The target is a DUF6894 domain-containing protein from Hyphomicrobiales, and the sequence used here may represent just one of its domains. The site of interest combines a helical face of hydrophobic and charged side chains with part of a strand and several largely polar loop segments. The binder is a nanobody (VHH).

Target sequence: MPRFHFNVHDGYSKSDHEGTELPDWKAARTEAIRLAGMLILDEAERIAREPDWHMDVADERGLILFRLDLTIVEAPVTQGWR

Starting nanobody: QLQLVESGGGLVQAGGSMRLSCAASGTGSIFNMGWHRQAPGKQRELVARIMGGDTYYDDSVKGRFTISRDNTKNTVYLQMNSLKVEDTAVYYCAAKVLRRGDGISLEDYWGQGTQVTVSS

The two are predicted to dock like this:
Amino acid sequence: MPRFHFNVHDGYSKSDHEGTELPDWKAARTEAIRLAGMLILDEAERIAREPDWHMDVADERGLILFRLDLTIVEAPVTQGWR
Amino acid sequence: QLQLVESGGGLVQAGGSMRLSCAASGTGSIFNMGWHRQAPGKQRELVARIMGGDTYYDDSVKGRFTISRDNTKNTVYLQMNSLKVEDTAVYYCAAKVLRRGDGISLEDYWGQGTQVTVSS
């Protein structure tokens, strides 16, 4: 079974060194969405503070197969609000 | 910290059935759980994995083994049917746990293993 690495970029430098064996990239895509859902629930303030929050999913060769981005785009009217 | 305890192993005749249990206790958000096995002189190999509502099996056990989870007991099961002598191994429960803090990490936890012996 191929192995996939789920690397979360939340402002800290941590990697999924061991990875997870899954049958194909479509299974890895589904599980990346599941992991992102867990992080949205538990880490909402981290996500809100990190302007470049994303997850990449790589295969065992290190090739990034897809990337998930989560971005909050503020309207111009909120400039200067505190 | 997560602790995993396997039970249910033993001796069984070829063609028979056996159910393994893995009780998880402790803290942490479990991303997935599964069963691996290691036969004498061989490398440890994945048998089955459960991730949310999705299940995955090694080709050598498809149609014979079924992984399931009881979320109310935080317990994972492996139902093994039509057992063969080549299924003889130590079976390990494994969990991948989401750890949060200064960054996100995915960490593996392993049980002590339970012996399954299939006699002809």

All structures and binding outcomes described here are model predictions rather than measurements. Residues are numbered sequentially along each chain, without an antibody numbering scheme. Each trial alters the working design, the best nanobody so far, and is compared with it.

The first trial, I104V+D108Q, alters CDR3. Ile104 rests against the target's Val8, Leu39 and Glu43, while Asp108 lies beside the like-charged target Glu18. By the model, the variant is more likely to bind, and it becomes the working design. Val104 keeps the hydrophobic partners but leaves Glu43, and Gln108 only grazes Glu18. Relief of charge repulsion is a plausible reason, though neither substitution is tested alone.

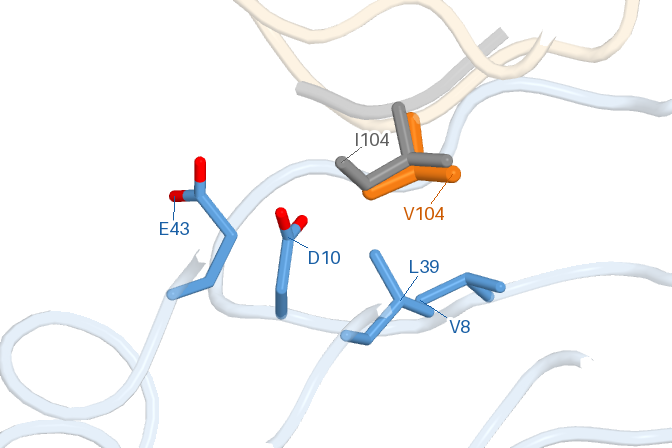
I104V beside target Val8, Leu39 and Glu43, with the old side chain gray, the new one orange and target residues blue. Throughout, dashed lines are the polar contacts of just the one model drawn; the text counts only contacts that most of the models share.

Q108N shortens the glutamine that grazes target Glu18. The model finds binding less likely, so Gln108 stays. Asn108 packs against Glu18 and hydrogen-bonds to it, and these added contacts do not explain the decline.

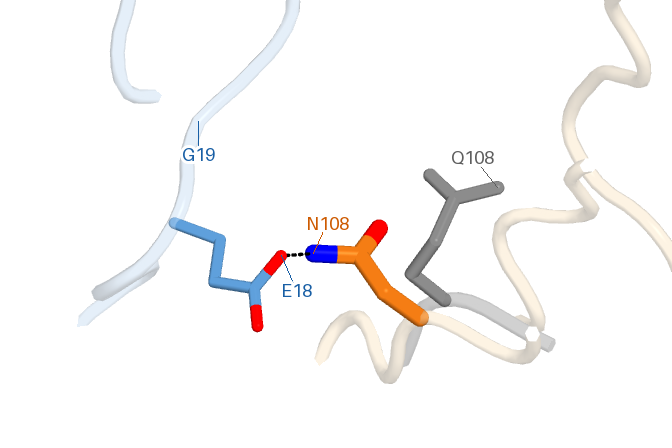
Q108N beside target Glu18 and Gly19.

In CDR1, S29R replaces a serine in marginal contact with target Met38 and Asp42. The predicted likelihood of binding is about the same, and serine is retained. Arg29 lies against Met38 and forms a salt bridge with Asp42, a gain perhaps offset by the cost of ordering a long side chain.

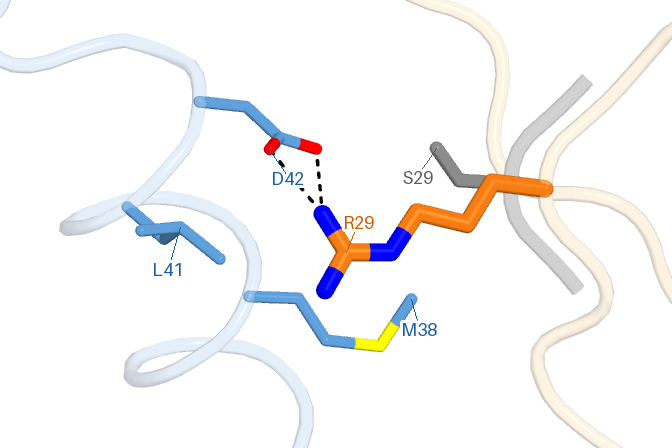
S29R near target Met38, Leu41 and Asp42.

G103H adds a side chain where CDR3 skims the target's Asp10, Tyr12 and Lys14. This variant is far less likely to bind, by the model, and is dropped. His103 contacts Tyr12 and hydrogen-bonds to Asp10, but binder Asp102 loses its hold on Tyr12 and Lys14, and Val104 leaves target Val8. Glycine probably permits a loop shape that seats its neighbors.

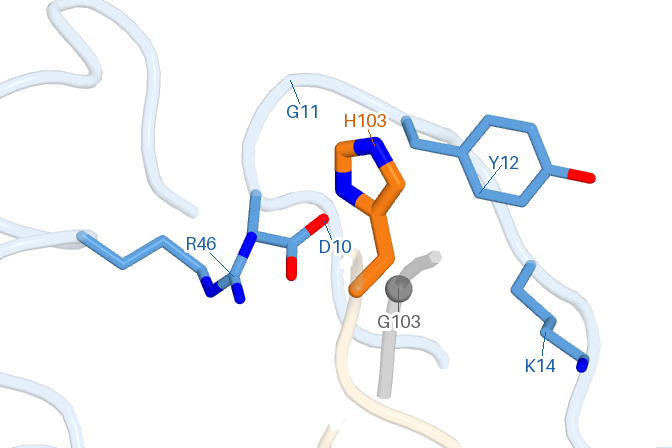
G103H among target Asp10, Tyr12, Lys14 and Arg46.

F31H changes a CDR1 phenylalanine that lies on Glu31 and Leu35 of the target helix. Binding becomes less likely in the model, and Phe31 remains. His31 touches Leu35 and Met38 and hydrogen-bonds to the target glutamate, but its polar ring may be a poorer cover for this hydrophobic patch.

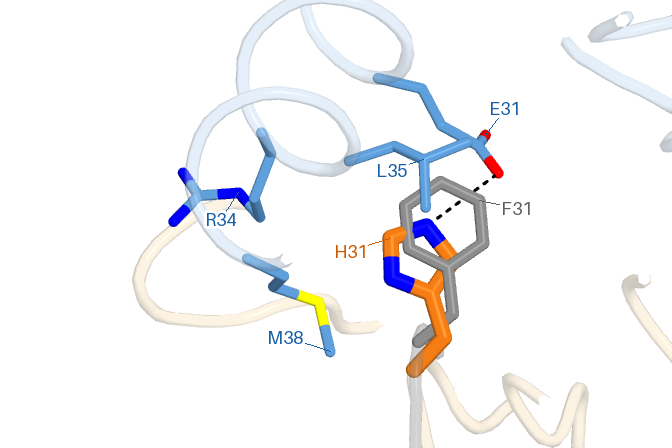
F31H against target Glu31, Arg34, Leu35 and Met38.

R100Y replaces a CDR3 arginine that forms salt bridges with target Asp42 and Glu43. The model rates the variant more likely to bind, and the substitution is carried forward. Tyr100 still contacts both acids, hydrogen-bonds to Asp42 and also reaches target Leu39. Further along the loop, Ser105 gains a hydrogen bond to target Lys14, and Leu106 shifts from target Leu35 to Asp16. A ring bearing a hydroxyl seems well suited to this border between hydrophobic and acidic surface.

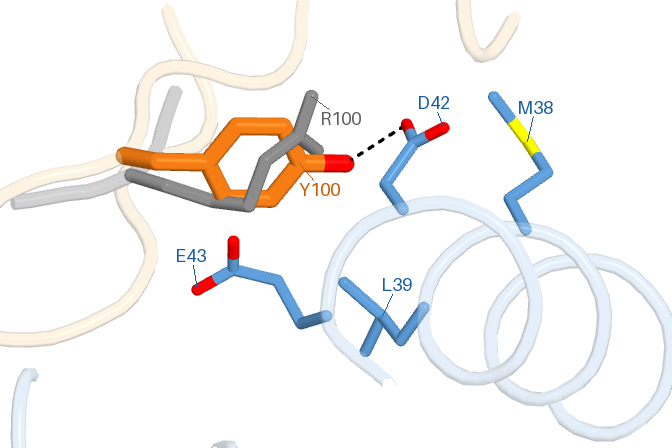
R100Y beside target Met38, Leu39, Asp42 and Glu43.

D54F+D102P removes two aspartates. Asp54 in CDR2 pairs with target Arg34 while lying near target Glu31; Asp102 in CDR3 touches target Tyr12 and makes a backbone hydrogen bond to Lys14. Binding is predicted to be much less likely, and both aspartates stay. Pro102 preserves the old contacts, whereas Phe54 meets Arg34 without a salt bridge, and binder Tyr56 loses its hydrogen bond to Glu31. The lost polar interactions or proline's backbone constraint could be responsible.

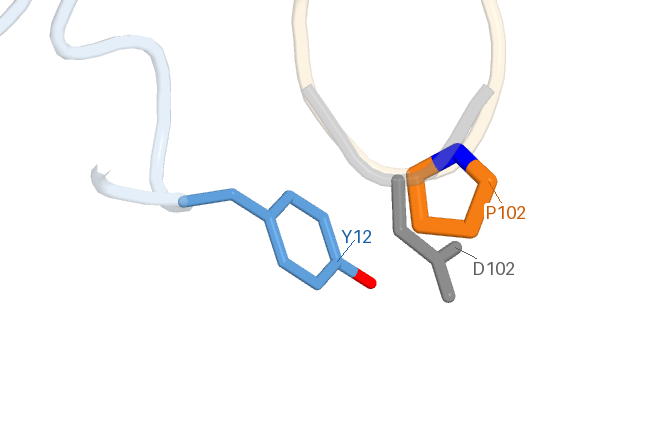
D102P next to target Tyr12.

Y100R+G103K restores arginine in place of the tyrosine on target Leu39, Asp42 and Glu43, and replaces the glycine near target Asp10, Tyr12 and Lys14. By the model, the pair is far less likely to bind, and it is discarded. The nanobody cannot be placed reliably, so there are no new contacts to interpret. The result agrees with the earlier preferences for tyrosine and glycine but cannot separate them.

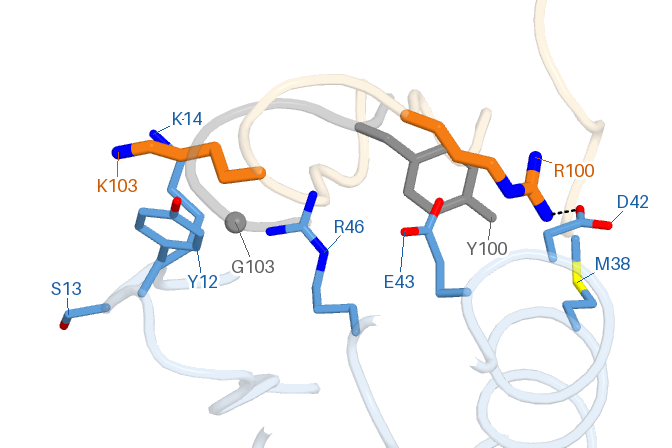
Y100R+G103K with target Tyr12, Lys14, Asp42 and Glu43.

F31S removes the CDR1 ring resting on target Leu35. The model judges binding less likely, and phenylalanine is again kept. Ser31 touches target Met38 instead, and binder Tyr56 loses its hydrogen bond to target Glu31. Together with the histidine result, this suggests a preference for a large nonpolar side chain.

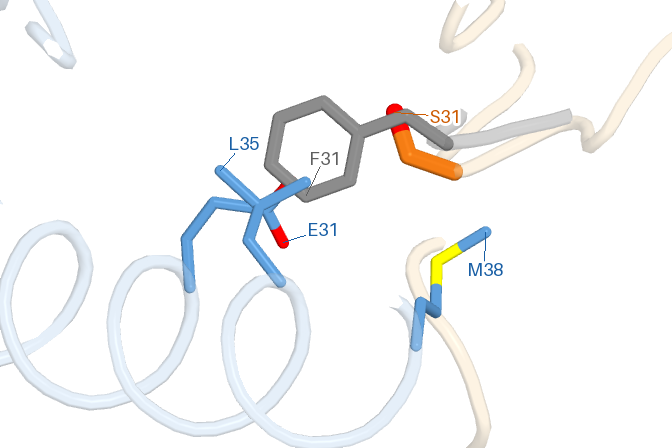
F31S near target Glu31, Leu35 and Met38.

K96Y+Q108Y changes two CDR3 residues facing target Glu18. Lys96 forms a salt bridge with it and hydrogen-bonds to target Thr20 and the Gly19 backbone, while Gln108 simply rests against it. The variant is about as likely to bind, by the model, and is not adopted. Both tyrosines contact Glu18 and hydrogen-bond to the Gly19 backbone, and Tyr96 also bonds to target Asp16. The new interactions apparently balance those given up.

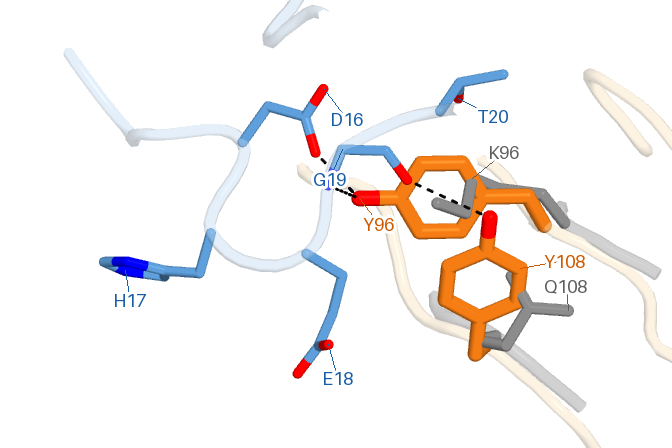
K96Y+Q108Y along the target loop from Asp16 to Thr20.

M51E alters a CDR2 methionine that lies against target Glu31 and makes a backbone hydrogen bond to target Arg34. Predicted binding is less likely, so Met51 stays. Glu51 loses these contacts and places its negative charge near Glu31, making repulsion a probable cause.

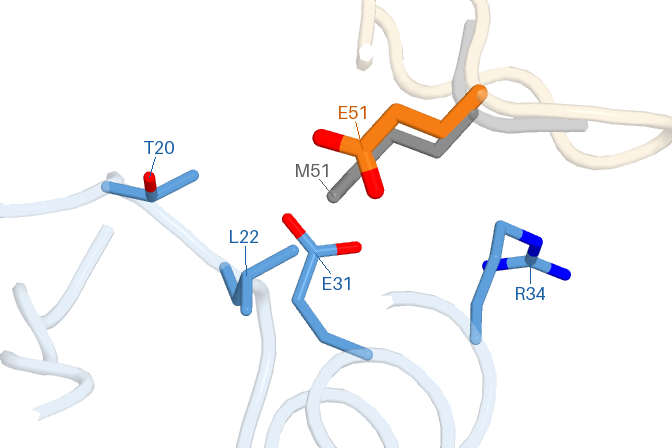
M51E among target Thr20, Leu22, Glu31 and Arg34.

L106I moves the branch point of a CDR3 side chain touching target Asp16. The isomer is less likely to bind in the model and is set aside. Ile106 still touches Asp16, so the contacts offer no clear explanation; branching nearer the backbone may suit the loop less well.

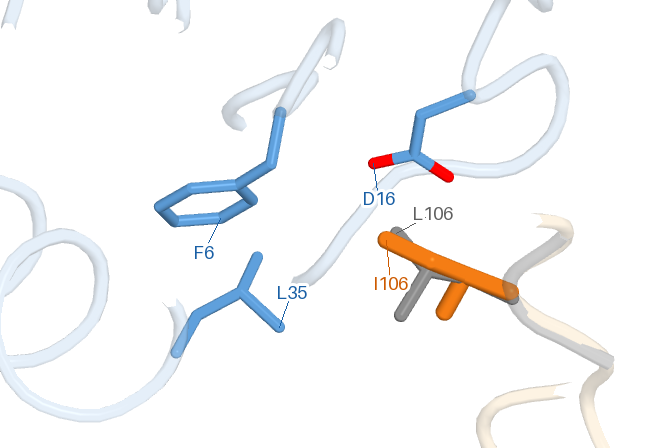
L106I near target Phe6, Asp16 and Leu35.

M51Q+S105Y replaces the methionine on target Glu31 and the CDR3 serine hydrogen-bonded to target Lys14. The model makes binding far less likely, and neither substitution is kept. Gln51 gains a hydrogen bond to Glu31, Tyr105 meets Lys14 without one, and binder Leu106 loses target Asp16. A disturbed CDR3 or greater polarity at position 51 could each contribute.

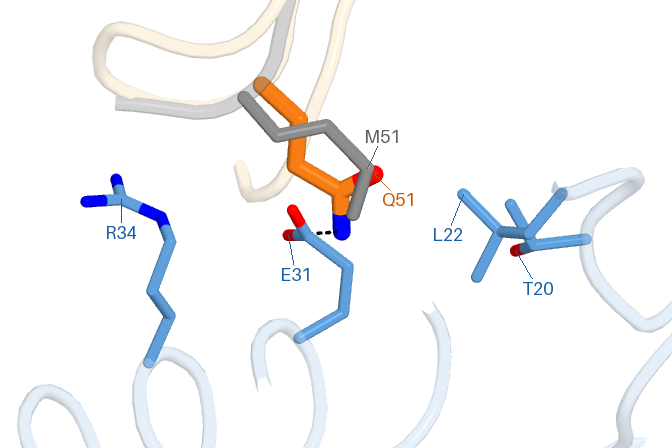
M51Q among target Thr20, Leu22, Glu31 and Arg34.

G53Q enlarges a CDR2 glycine that scarcely reaches target Arg34. Binding is about equally likely by the model, and the working design stands. Gln53 makes little contact too, suggesting that this position lies at the edge of the interface.

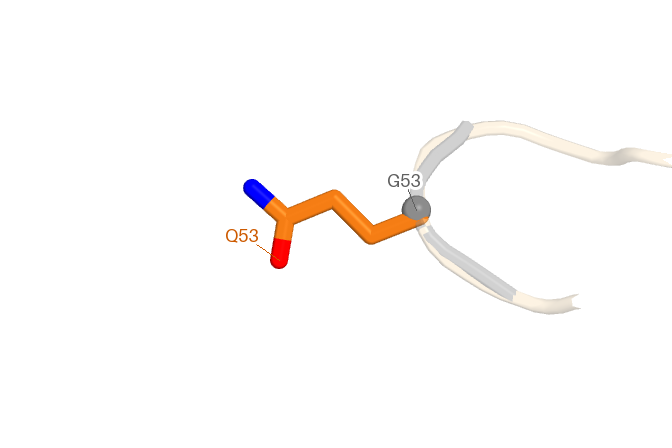
G53Q, with no target residue close enough to be drawn.

S29Y replaces the CDR1 serine, which in the present working design hydrogen-bonds to target Asp42. The variant is predicted to be far less likely to bind and is rejected. Tyr29 only brushes target Met38 and Asp42, while CDR3 loses the Ser105 bond to target Lys14 and the Leu106 contact with target Asp16. Unlike arginine, tyrosine seems to add bulk without engaging Asp42.

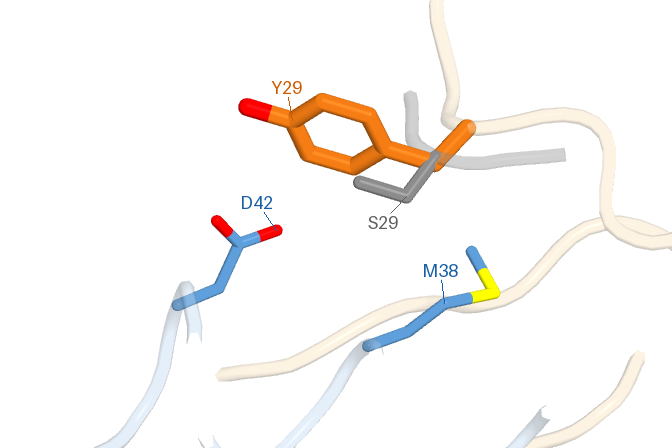
S29Y near target Met38 and Asp42.

Q108K puts a positive charge where glutamine rests on target Glu18. The modelled likelihood of binding hardly changes, and Gln108 remains. Lys108 does form a salt bridge with Glu18, but binder Lys96 already pairs with that acid, which may leave little to gain.

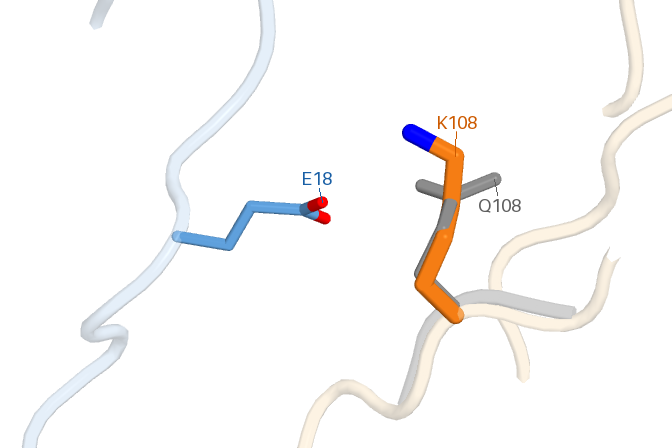
Q108K beside target Glu18.

N32Y changes a CDR1 asparagine that lies barely within reach of target Thr20. By the model, this variant is more likely to bind, and it becomes the working design. Tyr32 packs against Thr20 with no other contacts changing, so the larger ring probably fills unused space.

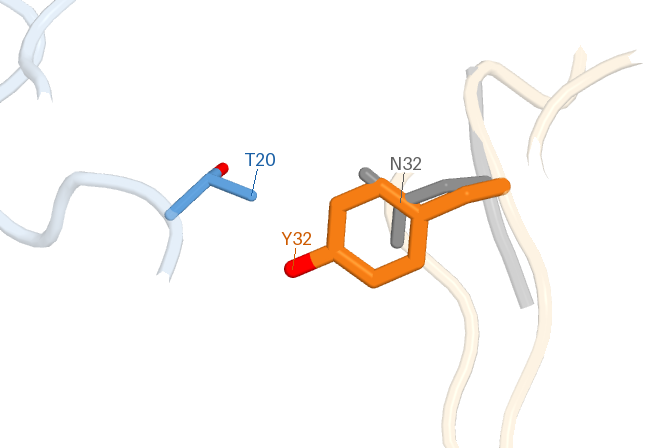
N32Y beside target Thr20.

S29R+Q108N replaces the serine bonded to target Asp42 and the glutamine on target Glu18. The model finds the combination less likely to bind, and it is not kept. Arg29 again forms a salt bridge with Asp42, and Asn108 a hydrogen bond with Glu18, while binder Leu46 and Arg49 lose their packing on target Met1 and Thr20. The earlier single substitutions point to Asn108 as the likelier cause.

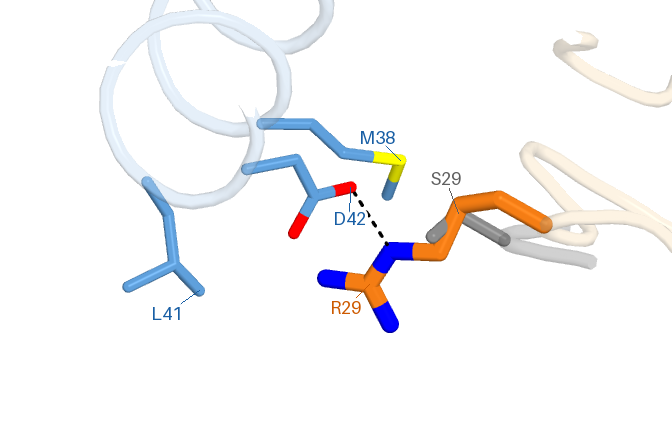
S29R with target Met38, Leu41 and Asp42.

The best design overall is therefore N32Y+R100Y+I104V+D108Q. By the model, it is far more likely to bind than the starting nanobody, and its interface is predicted with confidence.

Final nanobody: QLQLVESGGGLVQAGGSMRLSCAASGTGSIFYMGWHRQAPGKQRELVARIMGGDTYYDDSVKGRFTISRDNTKNTVYLQMNSLKVEDTAVYYCAAKVLRYGDGVSLEQYWGQGTQVTVSS

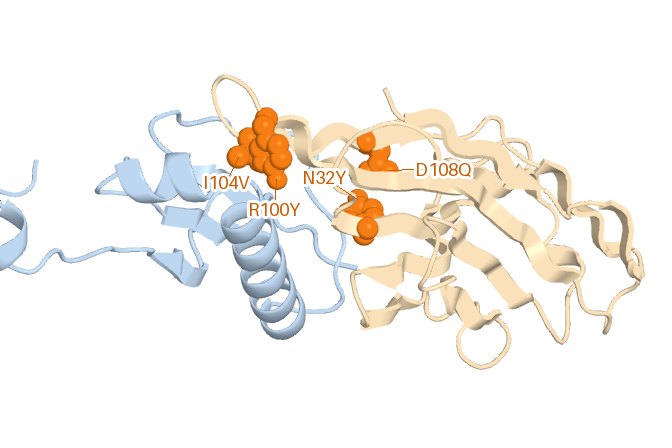
The final complex, with the target pale blue, the binder pale orange and the side chains that differ from the start shown as orange spheres.

Against this target, the predictions favor nonpolar cover for the helix and adjoining strand: binder Phe31 on target Leu35, Leu98 on Leu35 and Met38, and Val104 on Val8 and Leu39. They favor tyrosine at binder position 100, where target Leu39 meets Asp42 and Glu43, and at position 32, over target Thr20. In CDR2, Met51 and Tyr56 offer uncharged surfaces to target Glu31, while Arg49 bonds to the backbone of target Glu21. Along the target's loops, the favored CDR3 keeps Asp102, Gly103, Ser105 and Leu106, with Lys96 and a longer, non-acidic residue at 108 facing target Glu18.

The predictions argue against small or polar replacements at binder position 31, an acid at 51, tyrosine at 29, added bulk at 103, isoleucine at 106 and asparagine at 108. An extra salt bridge or hydrogen bond is not enough in itself here; the single substitutions that improve predicted binding both add aromatic packing.